Interface lessons from a minibinder against a PIN family protein

The target is a putative toxin-antitoxin system toxin component, PIN family, from Algoriphagus.

Target sequence: MLVSAHLLEDSVSKRVVDLAFLSFLVLYSDETLQEFESVLLRSKFDRYSPIDKRKDAISYFSKIAIPTKVRSSFQICRDSKDDKYLQLAFDGYADFLITGDQDLLVLNPFHGIRILSPAEFLFILEN

Starting binder: MALAYWRGKSFSELTDEEKRELAEEANLPLIVLPAGEESEEDEEIAAAMFKAVMKLMEEEKKQ

This is the structural model for those sequences.
Amino acid sequence: MLVSAHLLEDSVSKRVVDLAFLSFLVLYSDETLQEFESVLLRSKFDRYSPIDKRKDAISYFSKIAIPTKVRSSFQICRDSKDDKYLQLAFDGYADFLITGDQDLLVLNPFHGIRILSPAEFLFILEN
Amino acid sequence: MALAYWRGKSFSELTDEEKRELAEEANLPLIVLPAGEESEEDEEIAAAMFKAVMKLMEEEKKQ
């Protein structure tokens, strides 16, 4: 087997994201896009890329992912900040919600949505 | 993206409504990836998503 050092160095998170863009349709809402942008614009990302490039990435993400109109207003999560992801998954008819957040993971399964950690997701897809 | 073209357009050229139609017609699973600060893993997902999007954006510019 030809094995590159790059493939052996892939994190679980990188593998999940690569698979998501390759074989899935990624959903977003106005609320989740705004949070993604706010995270990427934090100063810890300054060493990787200028702000203009990070804004370009957010704009491009919105072009290659599926916008979802969130109509649900239920509040189920222990941390209310997490409700936006559950509402997105519910209104968007998601098959998967992939997160390390225990407040979401304890709700698995939620109305046919499988809420899994990154590692659990990869294990299921590989078996 | 695995989908190169839909109705003569690349995926990045679709309007929001066309993407929703594609999602309803495609036989592809739908996924949500929280890219926030809710956990260490979600922060890692955010960084990985940024890098993947940058790579895809650069690849499209070469077209």

All structures and binding outcomes here are predictions, with no measurements behind them.

Q: Binder Leu28 touches target Leu25, and binder Pro34 rests on target Tyr85, Leu97 and Thr99. What do the loop replacements Leu28→Gln and Pro34→Trp do?

A: The design ranks lower, so the start remains the baseline. Gln28 hydrogen-bonds to target Ser23's backbone, and Trp34 reaches target Asp82 and Leu104, but binder Glu44 loses its bond to target Ser13. The cause is unclear.

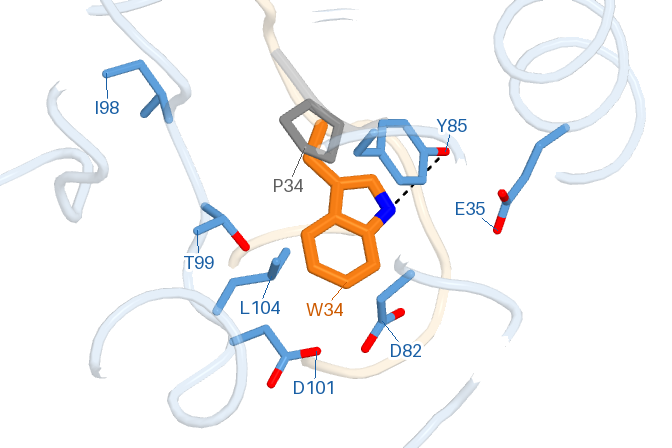
Pro34→Trp near target Asp82, Tyr85 and Leu104, with the old side chain gray, the new orange and the target's residues blue. Only one of the repeated predictions is pictured each time, with dashes for its possible hydrogen bonds; the text goes by what most predictions agree on, which may be fewer bonds.

Q: What about Pro34→Lys at that same site, with Gly36→Ser, where glycine only grazes target Glu35, Val39 and Tyr85?

A: This scores above the start and becomes the baseline. Lys34 forms salt bridges with target Asp82 and Asp101, while Ser36 remains peripheral. Lys34 also bonds backbone to backbone with target Ile98, but so does Trp34, making charge pairing the likelier explanation.

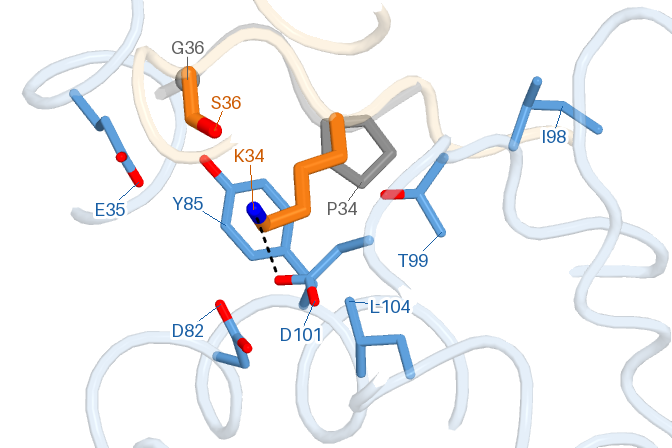
Pro34→Lys and Gly36→Ser near target Asp82, Tyr85 and Asp101.

Q: The binder's strand residue Leu30 touches target Leu25, Leu27 and Tyr93, and its second-helix Leu56 touches target Phe21. How do Leu30→Thr and Leu56→Ala fare?

A: They underperform in silico. Thr30 adds hydrogen bonds to target Tyr93 and Asp95, but Ala56 no longer reaches Phe21. Lost hydrophobic packing may outweigh the polar gains.

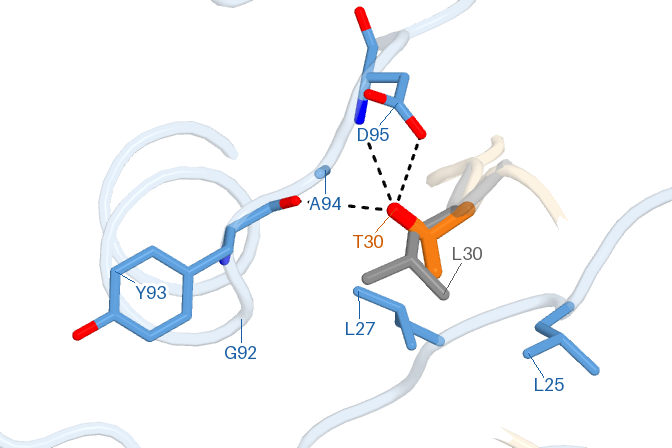
Leu30→Thr beside target Leu25, Leu27, Tyr93 and Asp95.

Q: Binder Ile31 nestles among target Ala20, Phe24, Val26, Phe96, Ile98 and Phe121, while binder Glu44 bonds to target Ser13. What follows from Ile31→Tyr and Glu44→Pro?

A: The pair is predicted to impair binding. Tyr31 loses target Phe24, Val26 and Ile98, and Pro44 makes no lasting contact. Tyrosine may fit the hydrophobic pocket poorly, and proline may disturb the second helix.

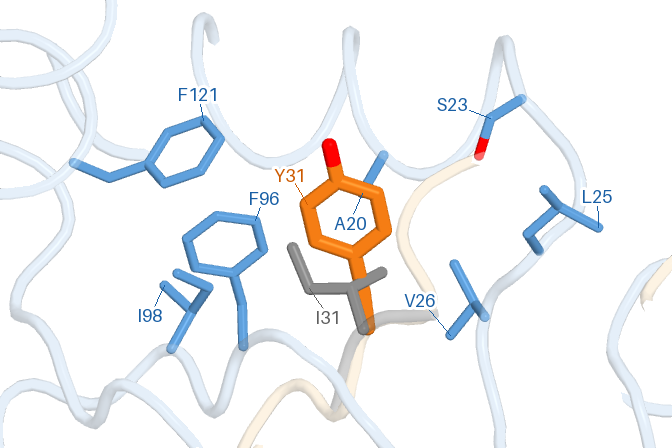
Ile31→Tyr among target Ala20, Phe96 and Phe121.

Q: Binder loop residue Phe11 lies against target Leu25, Ile64 and Ile66, whereas binder Glu58 has no regular partner. What happens with Phe11→Tyr and Glu58→Phe?

A: The result scores below the baseline. Tyr11 bonds to target Ile64's backbone but leaves Leu25, and Phe58 finds no partner. Either the added hydroxyl or an exposed hydrophobic ring could be responsible.

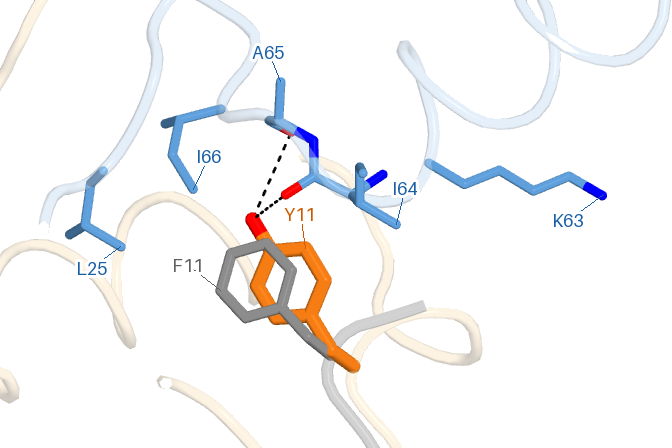
Phe11→Tyr near target Lys63, Ile64 and Ile66.

Q: Binder Ser12 touches target Tyr60, and binder Ala26, in the first helix, makes no consistent contact. How do Ser12→Pro and Ala26→Asn compare?

A: They rank about level with the baseline and are not kept. Pro12 adds contact with target Ile64, suggesting this loop tolerates a compact ring.

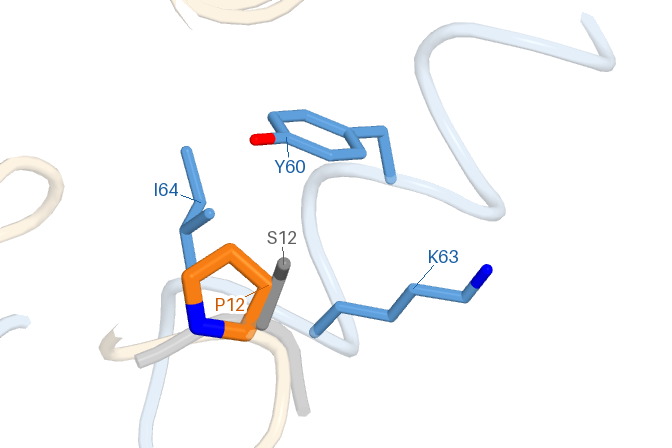
Ser12→Pro beside target Tyr60 and Ile64.

Q: Just before the strand, binder Pro29 leans on target Phe24. What comes of Pro29→Asn, with Glu58→Ala away from the interface?

A: This step ranks lower. Asn29 adds contact with target Asp95, but binder Leu30 loses target Tyr93. Proline's rigidity may help position the strand.

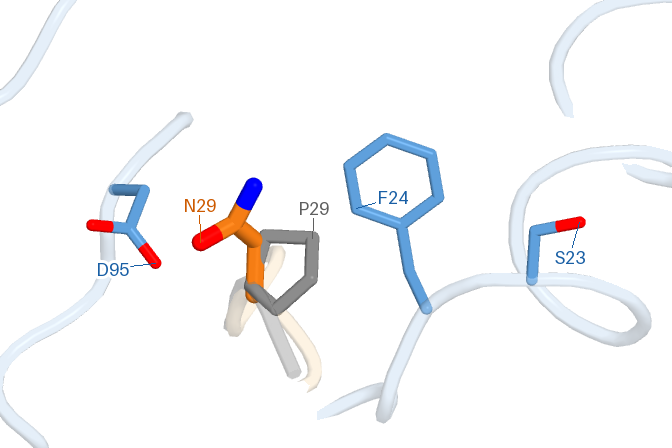
Pro29→Asn near target Phe24 and Asp95.

Q: Binder Leu30 and Ile31 pair with the target's strands and touch its Tyr93 and Val26, respectively. What about Leu30→Phe and Ile31→Phe?

A: The design underperforms in silico. Backbone pairing survives, but Phe30 trades Tyr93 for target Ile66, and Phe31 loses Val26. Aliphatic side chains seem to fit here better than rings.

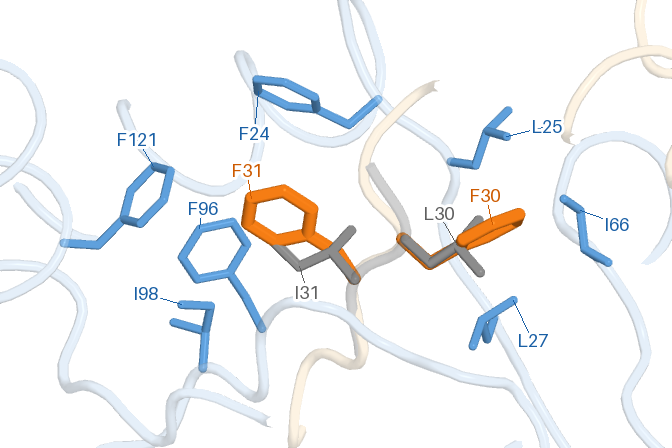
Leu30→Phe and Ile31→Phe among target Leu25, Ile66 and Phe96.

Q: Binder loop residue Ala4 has no stable partner, and second-helix Ala52 touches target Phe21. What do Ala4→Arg and Ala52→Arg bring?

A: The design ranks far higher, and both replacements join the baseline. Arg4 hydrogen-bonds to the backbone of target Phe21, Leu22 and Phe24, plausibly capping a helix end. Arg52 keeps Phe21 and forms a salt bridge with target Asp18, despite the target's nearby Lys14. Either arginine, or both, could drive the gain.

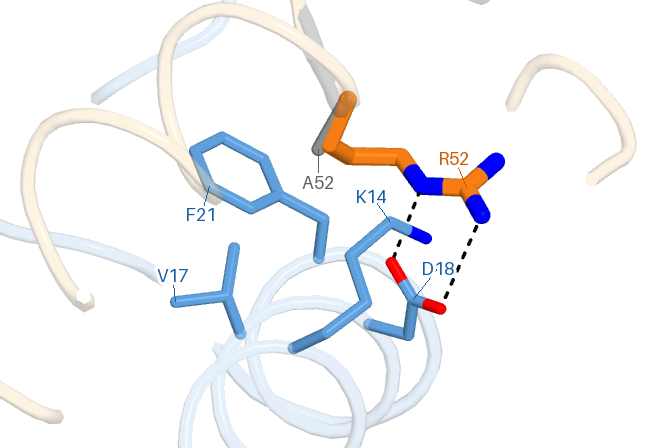
Ala52→Arg near target Lys14, Asp18 and Phe21.

Q: Binder Phe11 now touches target Leu25 and Ile64, and binder loop residue Glu37 meets target Val39 and Arg42. How do Phe11→His and Glu37→Asp fare?

A: They score far below the baseline. His11 loses Leu25, while Asp37 keeps the Arg42 salt bridge but approaches target Glu35. Reduced packing, charge repulsion and lost bonds from binder Arg4 may all contribute.

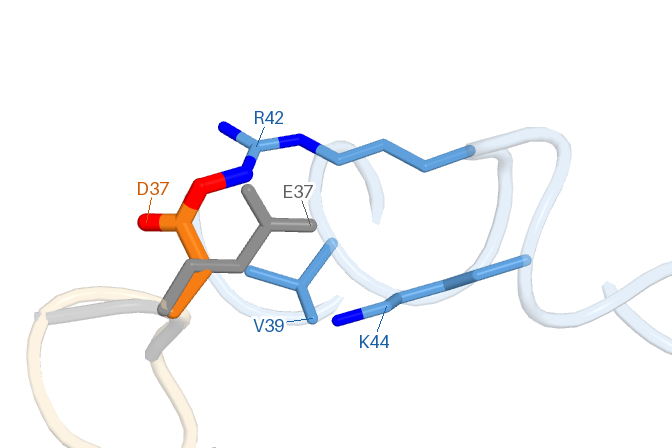
Glu37→Asp beside target Val39 and Arg42.

Q: With binder Arg4 holding the target's backbone and binder Leu28 on target Leu25, what do Arg4→Glu and Leu28→Tyr do?

A: They are predicted to impair binding greatly. Tyr28 adds target Phe24, but Glu4 disengages. Glutamate cannot donate hydrogen bonds to backbone carbonyls, a likely reason for the drop.

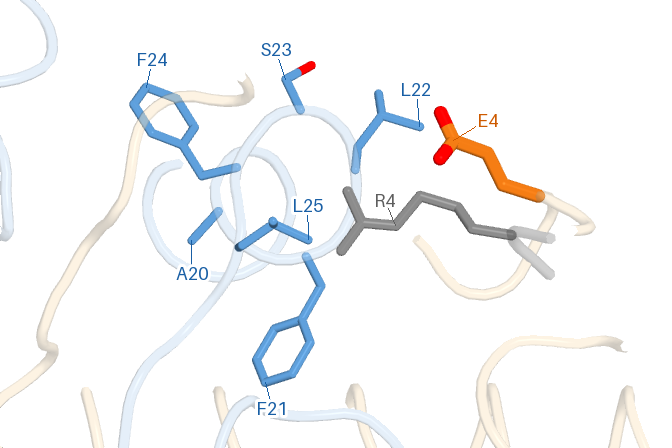
Arg4→Glu near target Phe21, Leu22 and Phe24.

Q: Binder Glu38 pairs with target Lys81 amid acidic residues, and binder Phe50 sits against target Leu40, Arg54 and Ala57. What about Glu38→Ile and Phe50→Tyr?

A: The ranking hardly moves, and the baseline stays. Ile38 sheds both the repulsion and the salt bridge, perhaps an even trade. Tyr50 reaches target Tyr48 and bonds to target Ser49 without evident benefit.

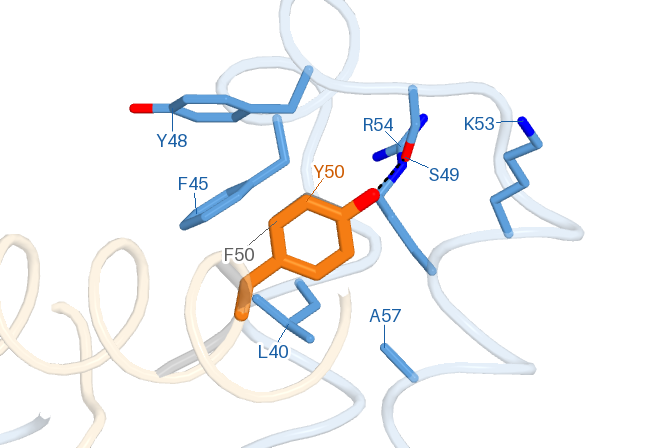
Phe50→Tyr near target Leu40, Tyr48 and Ser49.

Q: Binder Lys34 bridges target Asp82 and Asp101, while second-helix Met57 touches target Asp56 and Tyr60. Where do Lys34→Pro and Met57→Lys land?

A: They score about the same as the baseline, which stands. Pro34 gives up its salt bridges, and Lys57 makes one with Asp56. These may offset each other, or Lys34 may matter less in this background.

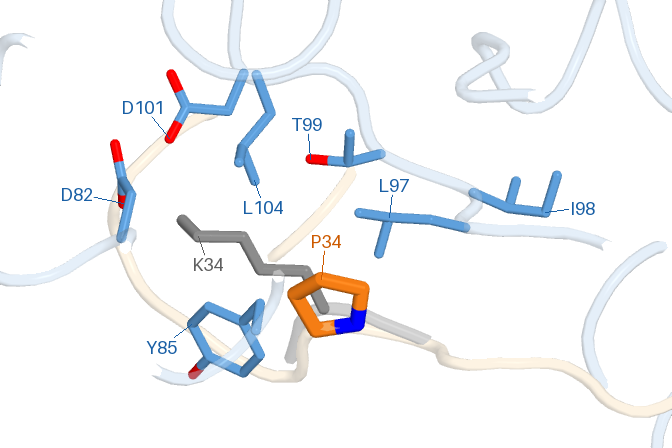
Lys34→Pro beside target Asp82, Tyr85 and Asp101.

Q: What if Ser12→Arg, where serine touches target Tyr60, accompanies Phe50→Tyr against target Leu40, Arg54 and Ala57?

A: This step ranks far lower. Tyr50 repeats its earlier contacts, so suspicion falls on Arg12. It reaches target Lys63 and may shift the binder's opening loop, since Arg4 loses target Leu22.

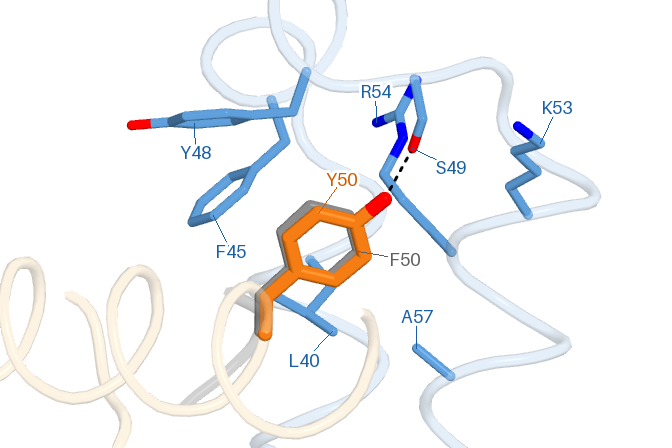
Phe50→Tyr among target Tyr48, Ser49, Arg54 and Ala57.

Q: The binder's first-helix Leu22 touches target Leu25, and its strand residue Leu33 touches target Ala20, Val26 and Ile98. What follows from Leu22→Met and Leu33→Ser?

A: The design underperforms heavily in silico. Met22 retains Leu25, but Ser33 scarcely reaches the target, probably leaving a hydrophobic gap.

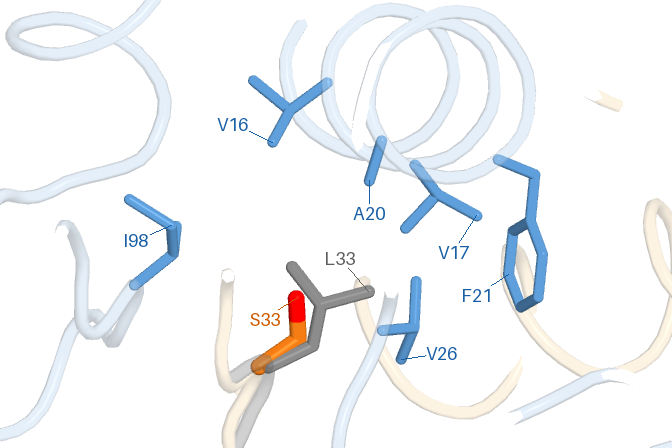
Leu33→Ser near target Ala20, Val26 and Ile98.

Q: Binder Lys19 bonds to the backbone of target Ser62, Lys63 and Ala65, and binder Asp42 bonds to target Thr99 and Gly100. How do the helix replacements Lys19→Phe and Asp42→Leu compare?

A: They score far below the baseline. Phe19 touches only target Ile66, Leu42 makes faint contact, and binder Arg4 shifts. Neither new side chain can hydrogen-bond, which likely removes anchors from both helices.

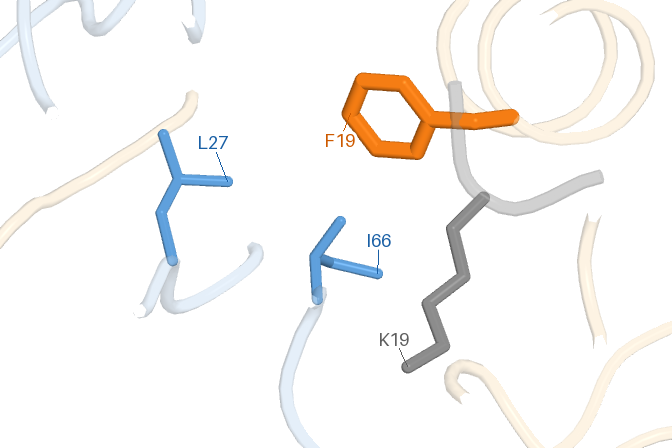
Lys19→Phe near target Leu27 and Ile66, with the old binder laid onto the new pose.

Q: Binder Glu38 pairs with target Lys81, and binder Met57 lies on target Asp56 and Tyr60. What do Glu38→Asp and Met57→Leu change?

A: Predicted binding is essentially unchanged, and neither is kept. Asp38 retains the salt bridge and Leu57 stays on Tyr60, apparently preserving what matters.

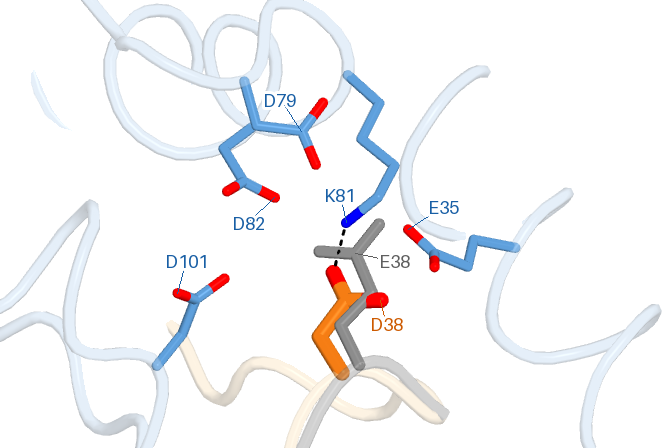
Glu38→Asp beside target Glu35, Lys81 and Asp82.

The best design carries Ala4→Arg, Pro34→Lys, Gly36→Ser and Ala52→Arg. It ranks far higher than the start, with a confidently predicted interface.

Final binder: MALRYWRGKSFSELTDEEKRELAEEANLPLIVLKASEESEEDEEIAAAMFKRVMKLMEEEKKQ

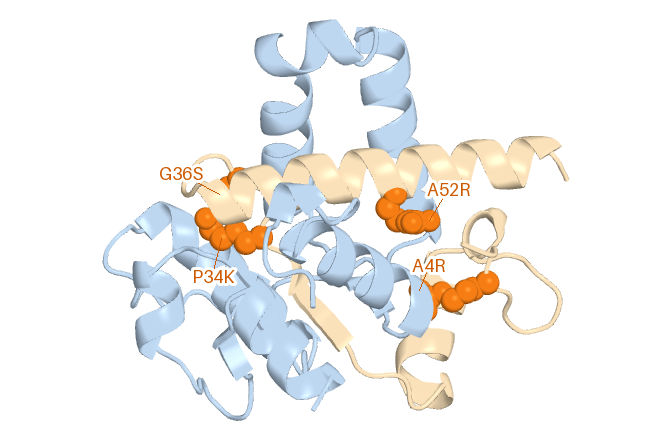
The final complex, target pale blue and binder pale orange, with side chains that differ from the start as orange spheres.

The predictions favor an aliphatic binder strand, Leu30, Ile31, Val32 and Leu33, entered through Pro29 and paired with the target's strands around Leu25 and Phe96. Binder Phe11 adds hydrophobic packing, as do Met49 and Val53, which no step varies.

Around this core they favor hydrogen-bonding side chains, binder Arg4, Lys19 and Asp42, and positive charges facing target acids, Arg52 and, less certainly, Lys34. Every large drop coincides with lost Arg4 contacts, while binder positions 38 and 57 appear tolerant. Because replacements come in pairs, individual roles remain inferences, but the predictions argue against aromatic or small polar residues in the strand, more polar rings at 11, arginine at 12, an acid at 4, and hydrophobic residues at 19 and 42.